The starting design was an antibody Fv that lay across several loops and the adjoining helical surface of the bromodomain of human bromodomain-containing protein 9 (BRD9).

Target sequence: NESTPIQQLLEHFLRQLQRKDPHGFFAFPVTDAIAPGYSMIIKHPMDFGTMKDKIVANEYKSVTEFKADFKLMCDNAMTYNRPDTVYYKLAKKILHAGFKMMSKQ

Starting design: VH: QVQLVQSGAEVKKPGASVKVSCKASGYTSTNFNINWMRQAPGQGLEWMGWIRMNNGATTYADKFQGRVTFTLDTSISTAYMELSRLRSDDTAVYYCARLPVLRDYPENYWGQGTLVTVSS VL: DVVMTQSPLSLPVTLGQPASISCRSSQSLLDDEDDNLLHWYLQKPGQSPQLLIYLGSNRASGVPDRFSGSGSGTDFTLKISRVEAEDVGVYYCMQDYQLPFTFGQGTKLEIK

Folding the sequences together gives this model.
Amino acid sequence: NESTPIQQLLEHFLRQLQRKDPHGFFAFPVTDAIAPGYSMIIKHPMDFGTMKDKIVANEYKSVTEFKADFKLMCDNAMTYNRPDTVYYKLAKKILHAGFKMMSKQ
Amino acid sequence: QVQLVQSGAEVKKPGASVKVSCKASGYTSTNFNINWMRQAPGQGLEWMGWIRMNNGATTYADKFQGRVTFTLDTSISTAYMELSRLRSDDTAVYYCARLPVLRDYPENYWGQGTLVTVSS
Amino acid sequence: DVVMTQSPLSLPVTLGQPASISCRSSQSLLDDEDDNLLHWYLQKPGQSPQLLIYLGSNRASGVPDRFSGSGSGTDFTLKISRVEAEDVGVYYCMQDYQLPFTFGQGTKLEIK
């Protein structure tokens, strides 16, 4: 089945964003089993896998909504994790690089 | 101090499966991947994929998709690599490794390697 | 897949002389934060690979300063200022810029 122009653009963006995380730190949902107390601190979890599912389900009505989920994912990591952790540092790095990439089209 | 200790050498027939273990110790956080590589005799290194220690998530190189499975037993801090439908060209030393991730995380630890010989 | 091409594949060197190994990638390994996602390993005879240089130019802990890495983007060089007997082995470059992670073919360094 043919995808819409917005789905095609967002799939492109998602591929480029995931390439910035080749070790997969953000590929899958964070659970309380993995991160104790996570659901008490993070009310709206997000990850690249969930973003892919939302593209496929045509849930994004705009690029702005997609960018908001990407930012949410990175912000969650920087909220839950201390600044000296790999999750925090990588989130900060890919947030900056990802928005720069998407602003260039 | 981080250590990765692998199971011993294996001899297998074509069509069989092999399961190599990689026991990790000396770490304080499960925020890392165990990467699996192999090296055929006299050949270079080939990445097979990784498994994330804190949640068991896996990624496999396309070449091995459908034949390799990575698993974890978190109770004994051990990752496993199982390769099925073995062929003679699967003869190799198999390594587990923790690879560098960021400038501030240049950690590098390799297991000692596990020779798997596939012969009839 | 990113193809990593090393040269030379065989490198006989006289003790005390310099050595240089080239690695070329099929695409740029420079990320948006100006890090080159390229690493160098040495596999000594009978041993597991060990990290020498990470992110193009940074020496790993315990690596002597006679080893240096340089280059950016697609062209990288590992240099040994004075080769010692313990440097014998196979040198690999490796990229983790994108999946699948790939290694160069290896450069076998031998003392002539």

All structures and effects described here were computed, not measured by experiment. Binder residues carry the prefix VH or VL, and unprefixed residues belong to the target. Numbering runs sequentially along each chain and follows no antibody scheme.

VH N33, VH W50, VL D96, VL L99 and VL F101 gathered around the target loop from P22 to G24. In CDR-H2, VH R52 and VH N54 both hydrogen-bonded to Y87. CDR-H3 covered the stretch from D84 to L90, while acidic residues of CDR-L1 paired with K20 and K93.

## Round 1: VH 52 and VL 32

With VH R52V/VL D32Y, the complex was predicted to be probably more loosely bound than the start. VH R52 had rested on F25 and hydrogen-bonded to Y87, whereas the short, nonpolar valine only grazed the target. The VL tyrosine lay against K20 and A97 but could not keep the aspartate's salt bridge to K20. Either polar loss may have mattered.

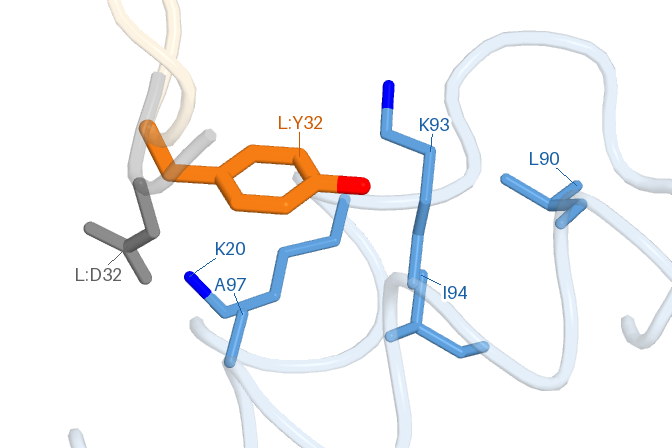
VL D32Y is shown near K20, K93 and A97, with the old side chain gray, the new one orange and target residues blue. Dashes in these pictures mark polar contacts in a single prediction; some don't hold up in repeat predictions, and the text doesn't count them.

## Round 2: VH 50 and VL 32

VH W50H/VL D32Y seemed to hurt predicted binding. Histidine kept the hydrogen bond to the P22 backbone but lost the larger tryptophan ring's packing against H23 and G24. The pose shifted, taking the VL tyrosine to V86, K89, L90 and K93 and parting VH R52 from F25 and Y87. The cost could not be assigned to either mutation alone.

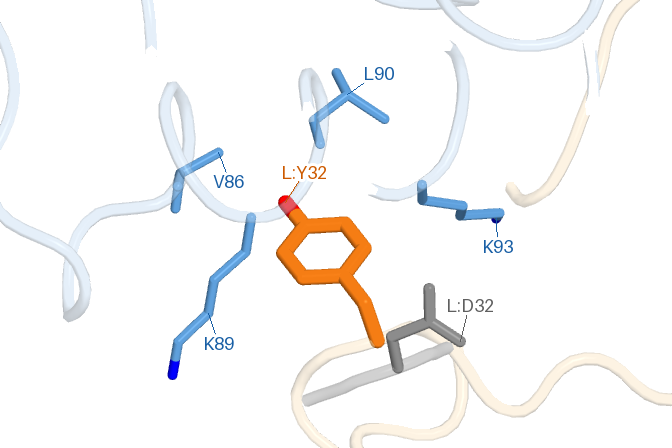
VL D32Y is shown with V86, K89, L90 and K93, the old binder laid onto the new pose.

## Round 3: VH 31 and VH 105

In the model, VH N31V/Y105M rendered the binder less sticky toward the target. Valine retained contact with Y87 and added F25. Methionine touched only V86, where VH Y105 had covered T85 and V86 and hydrogen-bonded to the backbone of D84 and V86. A flexible chain was plausibly a poor substitute for a flat ring on this loop.

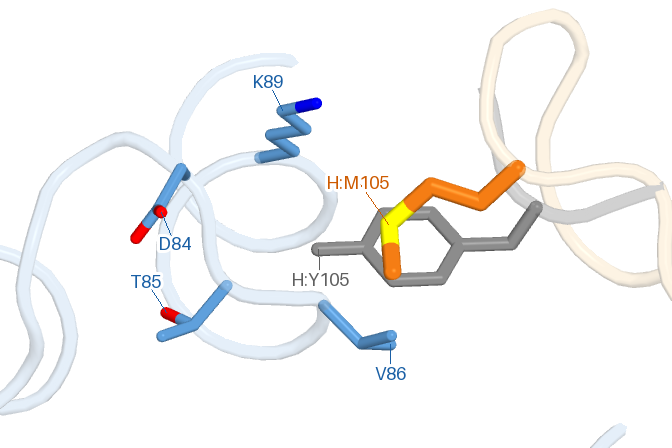
VH Y105M is shown beside D84, T85, V86 and K89.

## Round 4: VH 52 and VL 101

With VH R52V/VL F101H, the modelled complex seemed far more loosely bound. The mutations removed the arginine that spanned F25 and Y87 and put a more polar ring where phenylalanine had met P22 and H23. No reliable pose emerged, so the new contacts could not be read.

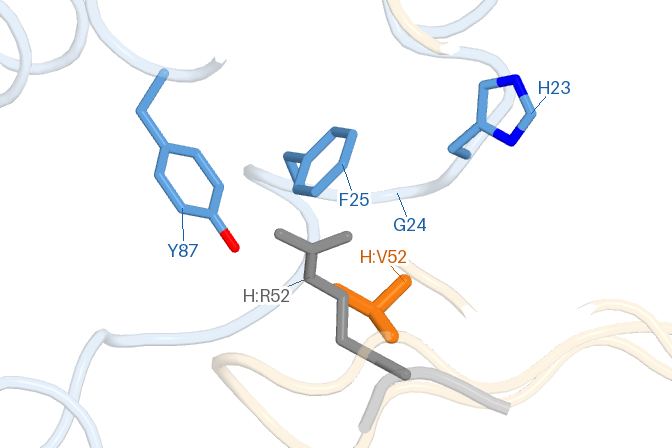
VH R52V is shown with H23, G24, F25 and Y87.

## Round 5: VH 57 and VH 105

VH A57M/Y105A was predicted to hurt binding. Methionine lay against F28, as VH A57 had. The alanine replacing VH Y105 scarcely reached V86, giving up both the ring's packing and its hydrogen bonds. VH R52 also let go of F25 and Y87, so the losses extended beyond the mutated sites.

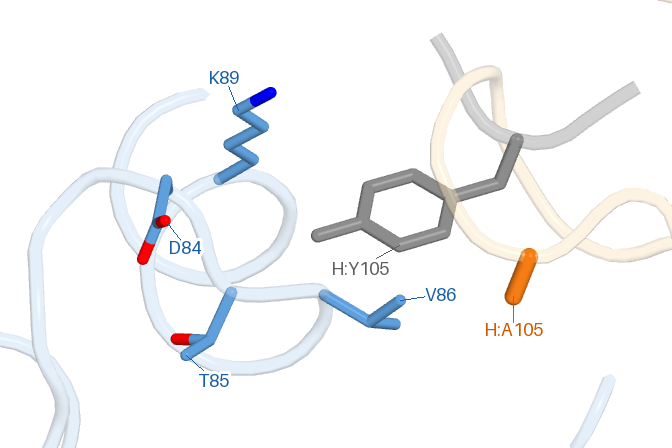
VH Y105A is shown beside D84, T85, V86 and K89.

## Round 6: VH 102 and VL 97

VH L102V/VL Y97M left the binder less sticky in the prediction. Valine met the same V86, K89 and L90 as leucine, and methionine, like tyrosine, only brushed R19 and P22. These direct contacts did not explain the result. Elsewhere the salt bridge from VH D104 to K89 and the hydrogen bond from VH Y105 to D84 disappeared, perhaps because CDR-H3 settled differently around the shorter side chain.

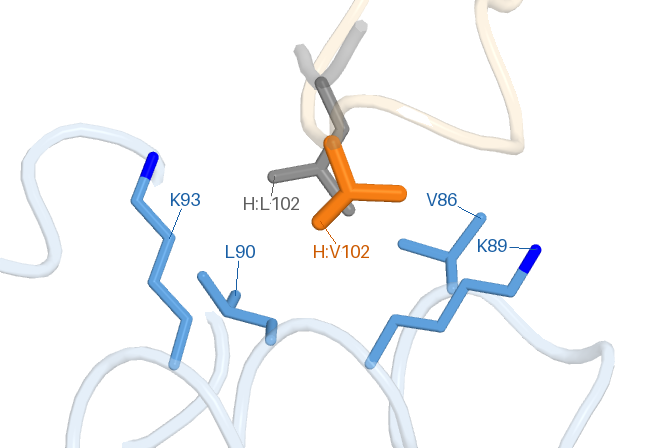
VH L102V is shown against V86, K89, L90 and K93.

## Round 7: VH 105 and VL 33

With VH Y105D/VL E33D, the computed complex was more loosely bound. The shortened VL side chain still touched K93, but the VH aspartate made no lasting contact with the target. A small carboxylate offers little surface for covering T85 and V86, and it may also have been disfavored near the acidic D84.

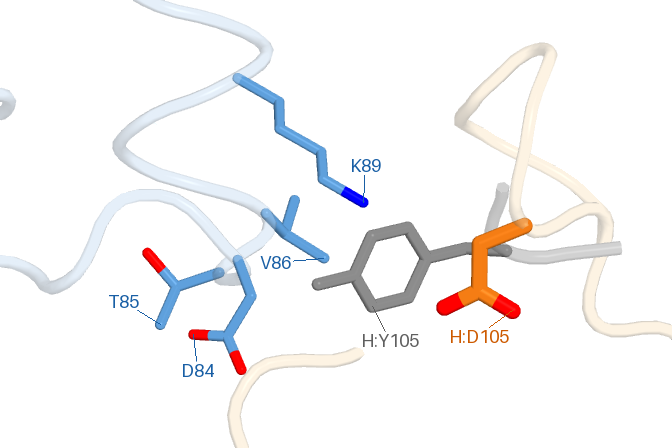
VH Y105D is shown beside D84, T85, V86 and K89.

## Round 8: VH 31 and VH 50

VH N31I/W50N appeared to weaken modelled binding. Isoleucine simply took over the contact with Y87. The asparagine replacing VH W50 hardly met H23 and lost the hydrogen bond to P22, while VH R52 came away from F25 and Y87. As in round 2, the result suggested that tryptophan's bulk helped seat this region.

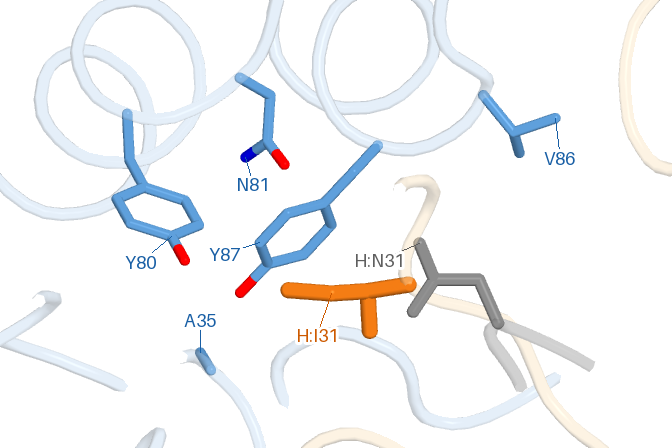
VH N31I is shown among A35, Y80, N81, V86 and Y87.

## Round 9: VH 54 and VL 97

VH N54F/VL Y97I was predicted to make the binder less sticky. VH N54 had touched I34 and hydrogen-bonded to Y87, a bond that a phenyl side chain cannot form, whereas VL Y97 had been marginal. The asparagine was therefore the likelier loss, though the pose was too uncertain to confirm it.

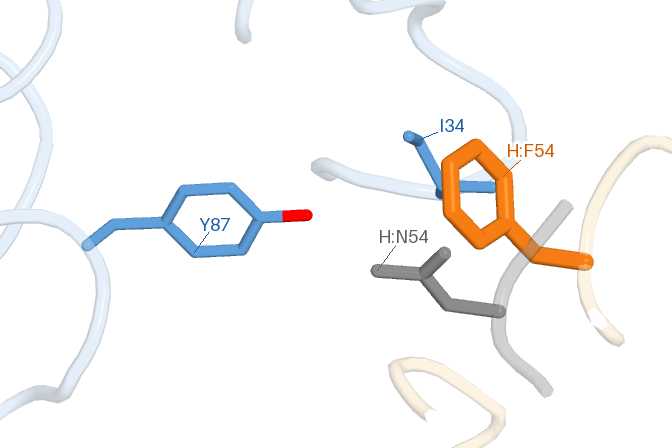
VH N54F is shown with I34 and Y87.

## Round 10: VH 105 and VL 33

With VH Y105N/VL E33D, the complex was expected to be more loosely bound, and the start remained the running best. Asparagine left T85 and V86 and only skimmed K89, so a small neutral residue also failed to replace the ring. The VL aspartate drew back from K93, and VL D31 lost its salt bridge to that lysine.

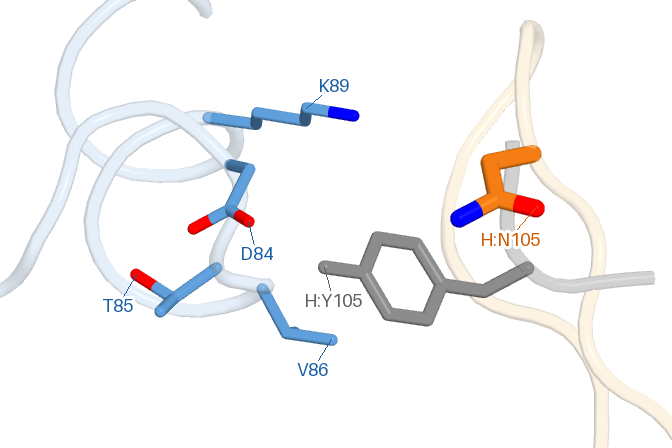
VH Y105N is shown beside D84, T85, V86 and K89.

## Round 11: VH 57 and VH 105

VH A57Q/Y105F seemed to help predicted binding and became the running best. Phenylalanine preserved the packing on T85 and V86 without tyrosine's hydrogen bonds, implying that the ring mattered more than the hydroxyl. Glutamine kept the contact with F28. New hydrogen bonds ran from VH R52 to the backbone of H23 and G24, and from the VH P100 backbone to H23. Neither mutation was tested alone, so the gain belonged to the pair.

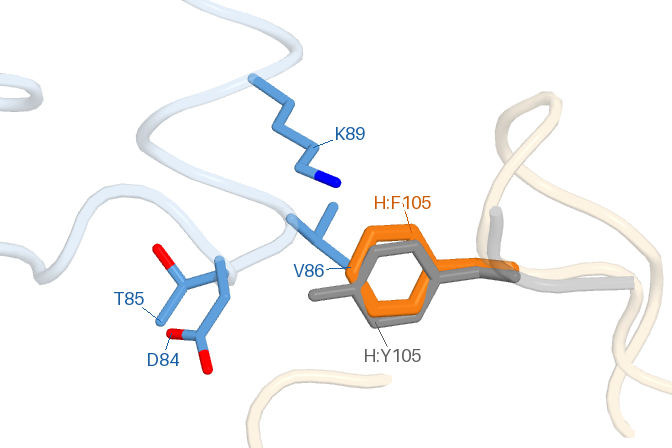
VH Y105F is shown beside D84, T85, V86 and K89.

## Round 12: VH 50 and VH 52

In the model, VH W50I/R52Y rendered the binder less sticky than the new running best. Isoleucine made only glancing contact with H23. Tyrosine covered H23, G24 and F28, but reproduced neither arginine's contact with F25 nor its hydrogen bonds to the loop backbone and Y87. Aromatic packing from this neighboring position apparently did not make up for the combined losses.

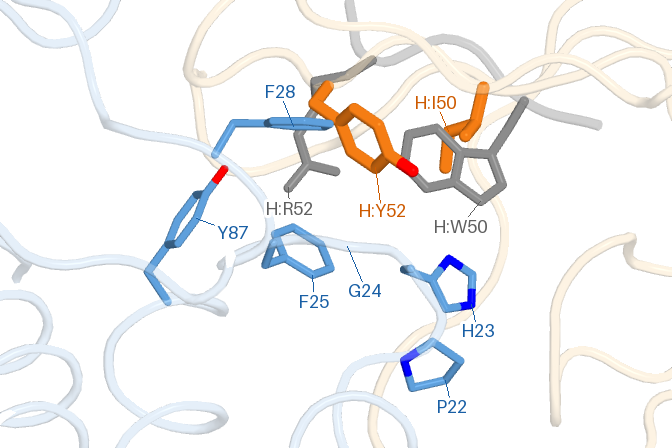
VH W50I/R52Y is shown with P22, H23, G24, F25, F28 and Y87.

## Round 13: VL 37 and VL 96

With VL L37Y/D96L, the modelled complex seemed more tightly bound, and both mutations were carried forward. VL L37 had made no stable contact, whereas the longer tyrosine hydrogen-bonded to K93. Leucine gave up the hydrogen bond from VL D96 to H23 and only grazed P22. The hydrogen bonds gained in round 11 also vanished, while VH V101 settled against H23 and VL L99 against P22. The benefit may have come from the new bond to K93, from more nonpolar packing around H23, or from both.

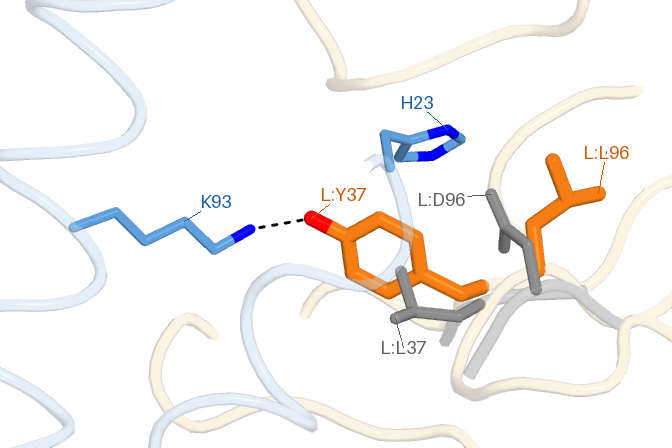
VL L37Y/D96L is shown with H23 and K93.

## Round 14: VH 29 and VL 30

VH S29D/VL L30V was predicted to help binding and was added to the running best. Neither position, in CDR-H1 and CDR-L1 respectively, steadily touched the target before or after. However, VH L102 gained contact with K93, and VL E33 formed a salt bridge to it. An indirect adjustment of the loops was possible, but the contacts did not reveal which mutation was responsible.

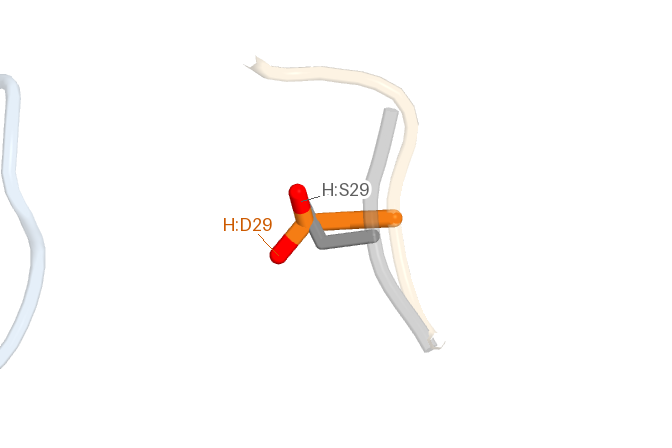
VH S29D is shown with no target residue close enough to be drawn.

## Round 15: VH 33 and VH 57

VH N33R/Q57Y made the binder far less sticky in the prediction. VH N33 had hydrogen-bonded to the H23 backbone, and VH Q57 had rested on F28. Both replacements were bulkier and may have crowded the target loop, but there was no dependable pose in which to check this.

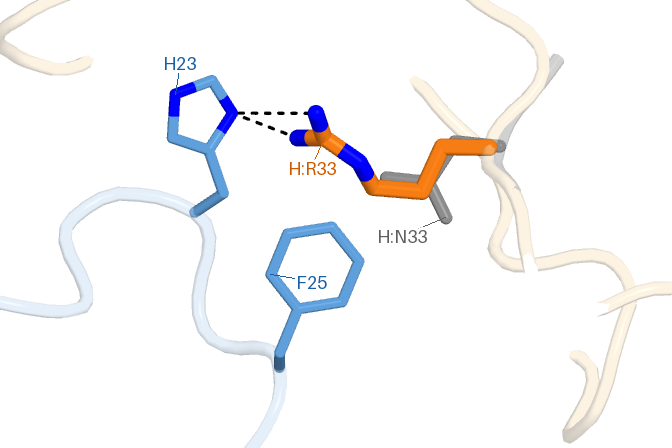
VH N33R is shown with H23 and F25, the old binder laid onto the new pose.

## Round 16: VH 100 and VH 101

With VH P100S/V101S, the complex was predicted to be far more loosely bound. Valine had lain against H23 and F25, while proline, only lightly touching H23, may have constrained CDR-H3. Serines would supply less nonpolar surface and more flexibility, although the resulting pose was too uncertain to interpret.

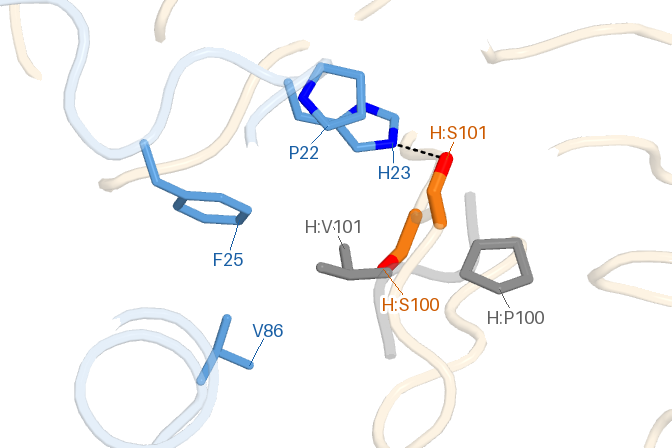
VH P100S/V101S is shown with P22, H23, F25 and V86.

## Round 17: VH 105 and VL 33

VH F105D/VL E33D seemed to hurt computed binding severely. The VH aspartate retained V86 but lost T85, again consistent with a need for a ring there. The VL aspartate, one methylene shorter than glutamate, still touched K93 but no longer formed the salt bridge. VH L102 also lost contact with K93.

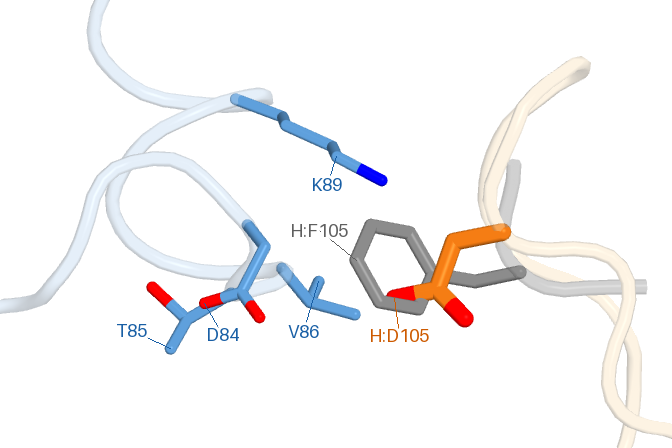
VH F105D is shown beside D84, T85, V86 and K89.

## The resulting interface

The overall best was the design from round 14, carrying VH S29D/A57Q/Y105F and VL L30V/L37Y/D96L. It was predicted to bind far better than the start, with a confidently modelled interface.

Final design: VH: QVQLVQSGAEVKKPGASVKVSCKASGYTDTNFNINWMRQAPGQGLEWMGWIRMNNGQTTYADKFQGRVTFTLDTSISTAYMELSRLRSDDTAVYYCARLPVLRDFPENYWGQGTLVTVSS VL: DVVMTQSPLSLPVTLGQPASISCRSSQSLVDDEDDNYLHWYLQKPGQSPQLLIYLGSNRASGVPDRFSGSGSGTDFTLKISRVEAEDVGVYYCMQLYQLPFTFGQGTKLEIK

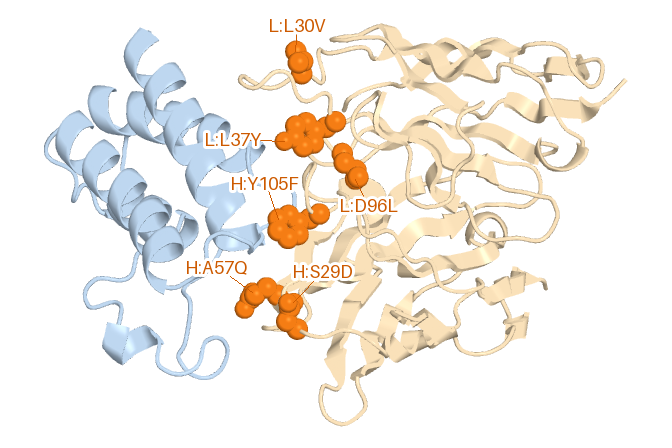
The whole final complex is shown with the target pale blue, the binder pale orange and the side chains that differ from the start as orange spheres.

The predictions favored a binder that enclosed the loop from P22 to F25 with aromatic and aliphatic side chains, supplied by VH W50, VH V101, VL L99 and VL F101, while the compact VH N33 bonded to its backbone. Y87 was best served by the hydrogen-bonding partners VH R52 and VH N54. The surface from T85 to L90 suited an aromatic ring at VH 105, leucine at VH 102 and an acid at VH 104 to meet K89. K93 drew the carboxylates of VL D31, VL E33 and VL D35; its hydrogen bond with VL Y37 was not among the final contacts.

Because the mutations came in pairs, the warnings for single positions remained inferences. The predictions argued against shrinking VH 50, removing the ring at VH 105, replacing the partners of Y87, putting serines at the start of CDR-H3, or enlarging VH 33 together with an aromatic at VH 57. By contrast, the hydroxyl of VH Y105 and the carboxylate of VL D96 appeared dispensable when the surrounding packing was preserved.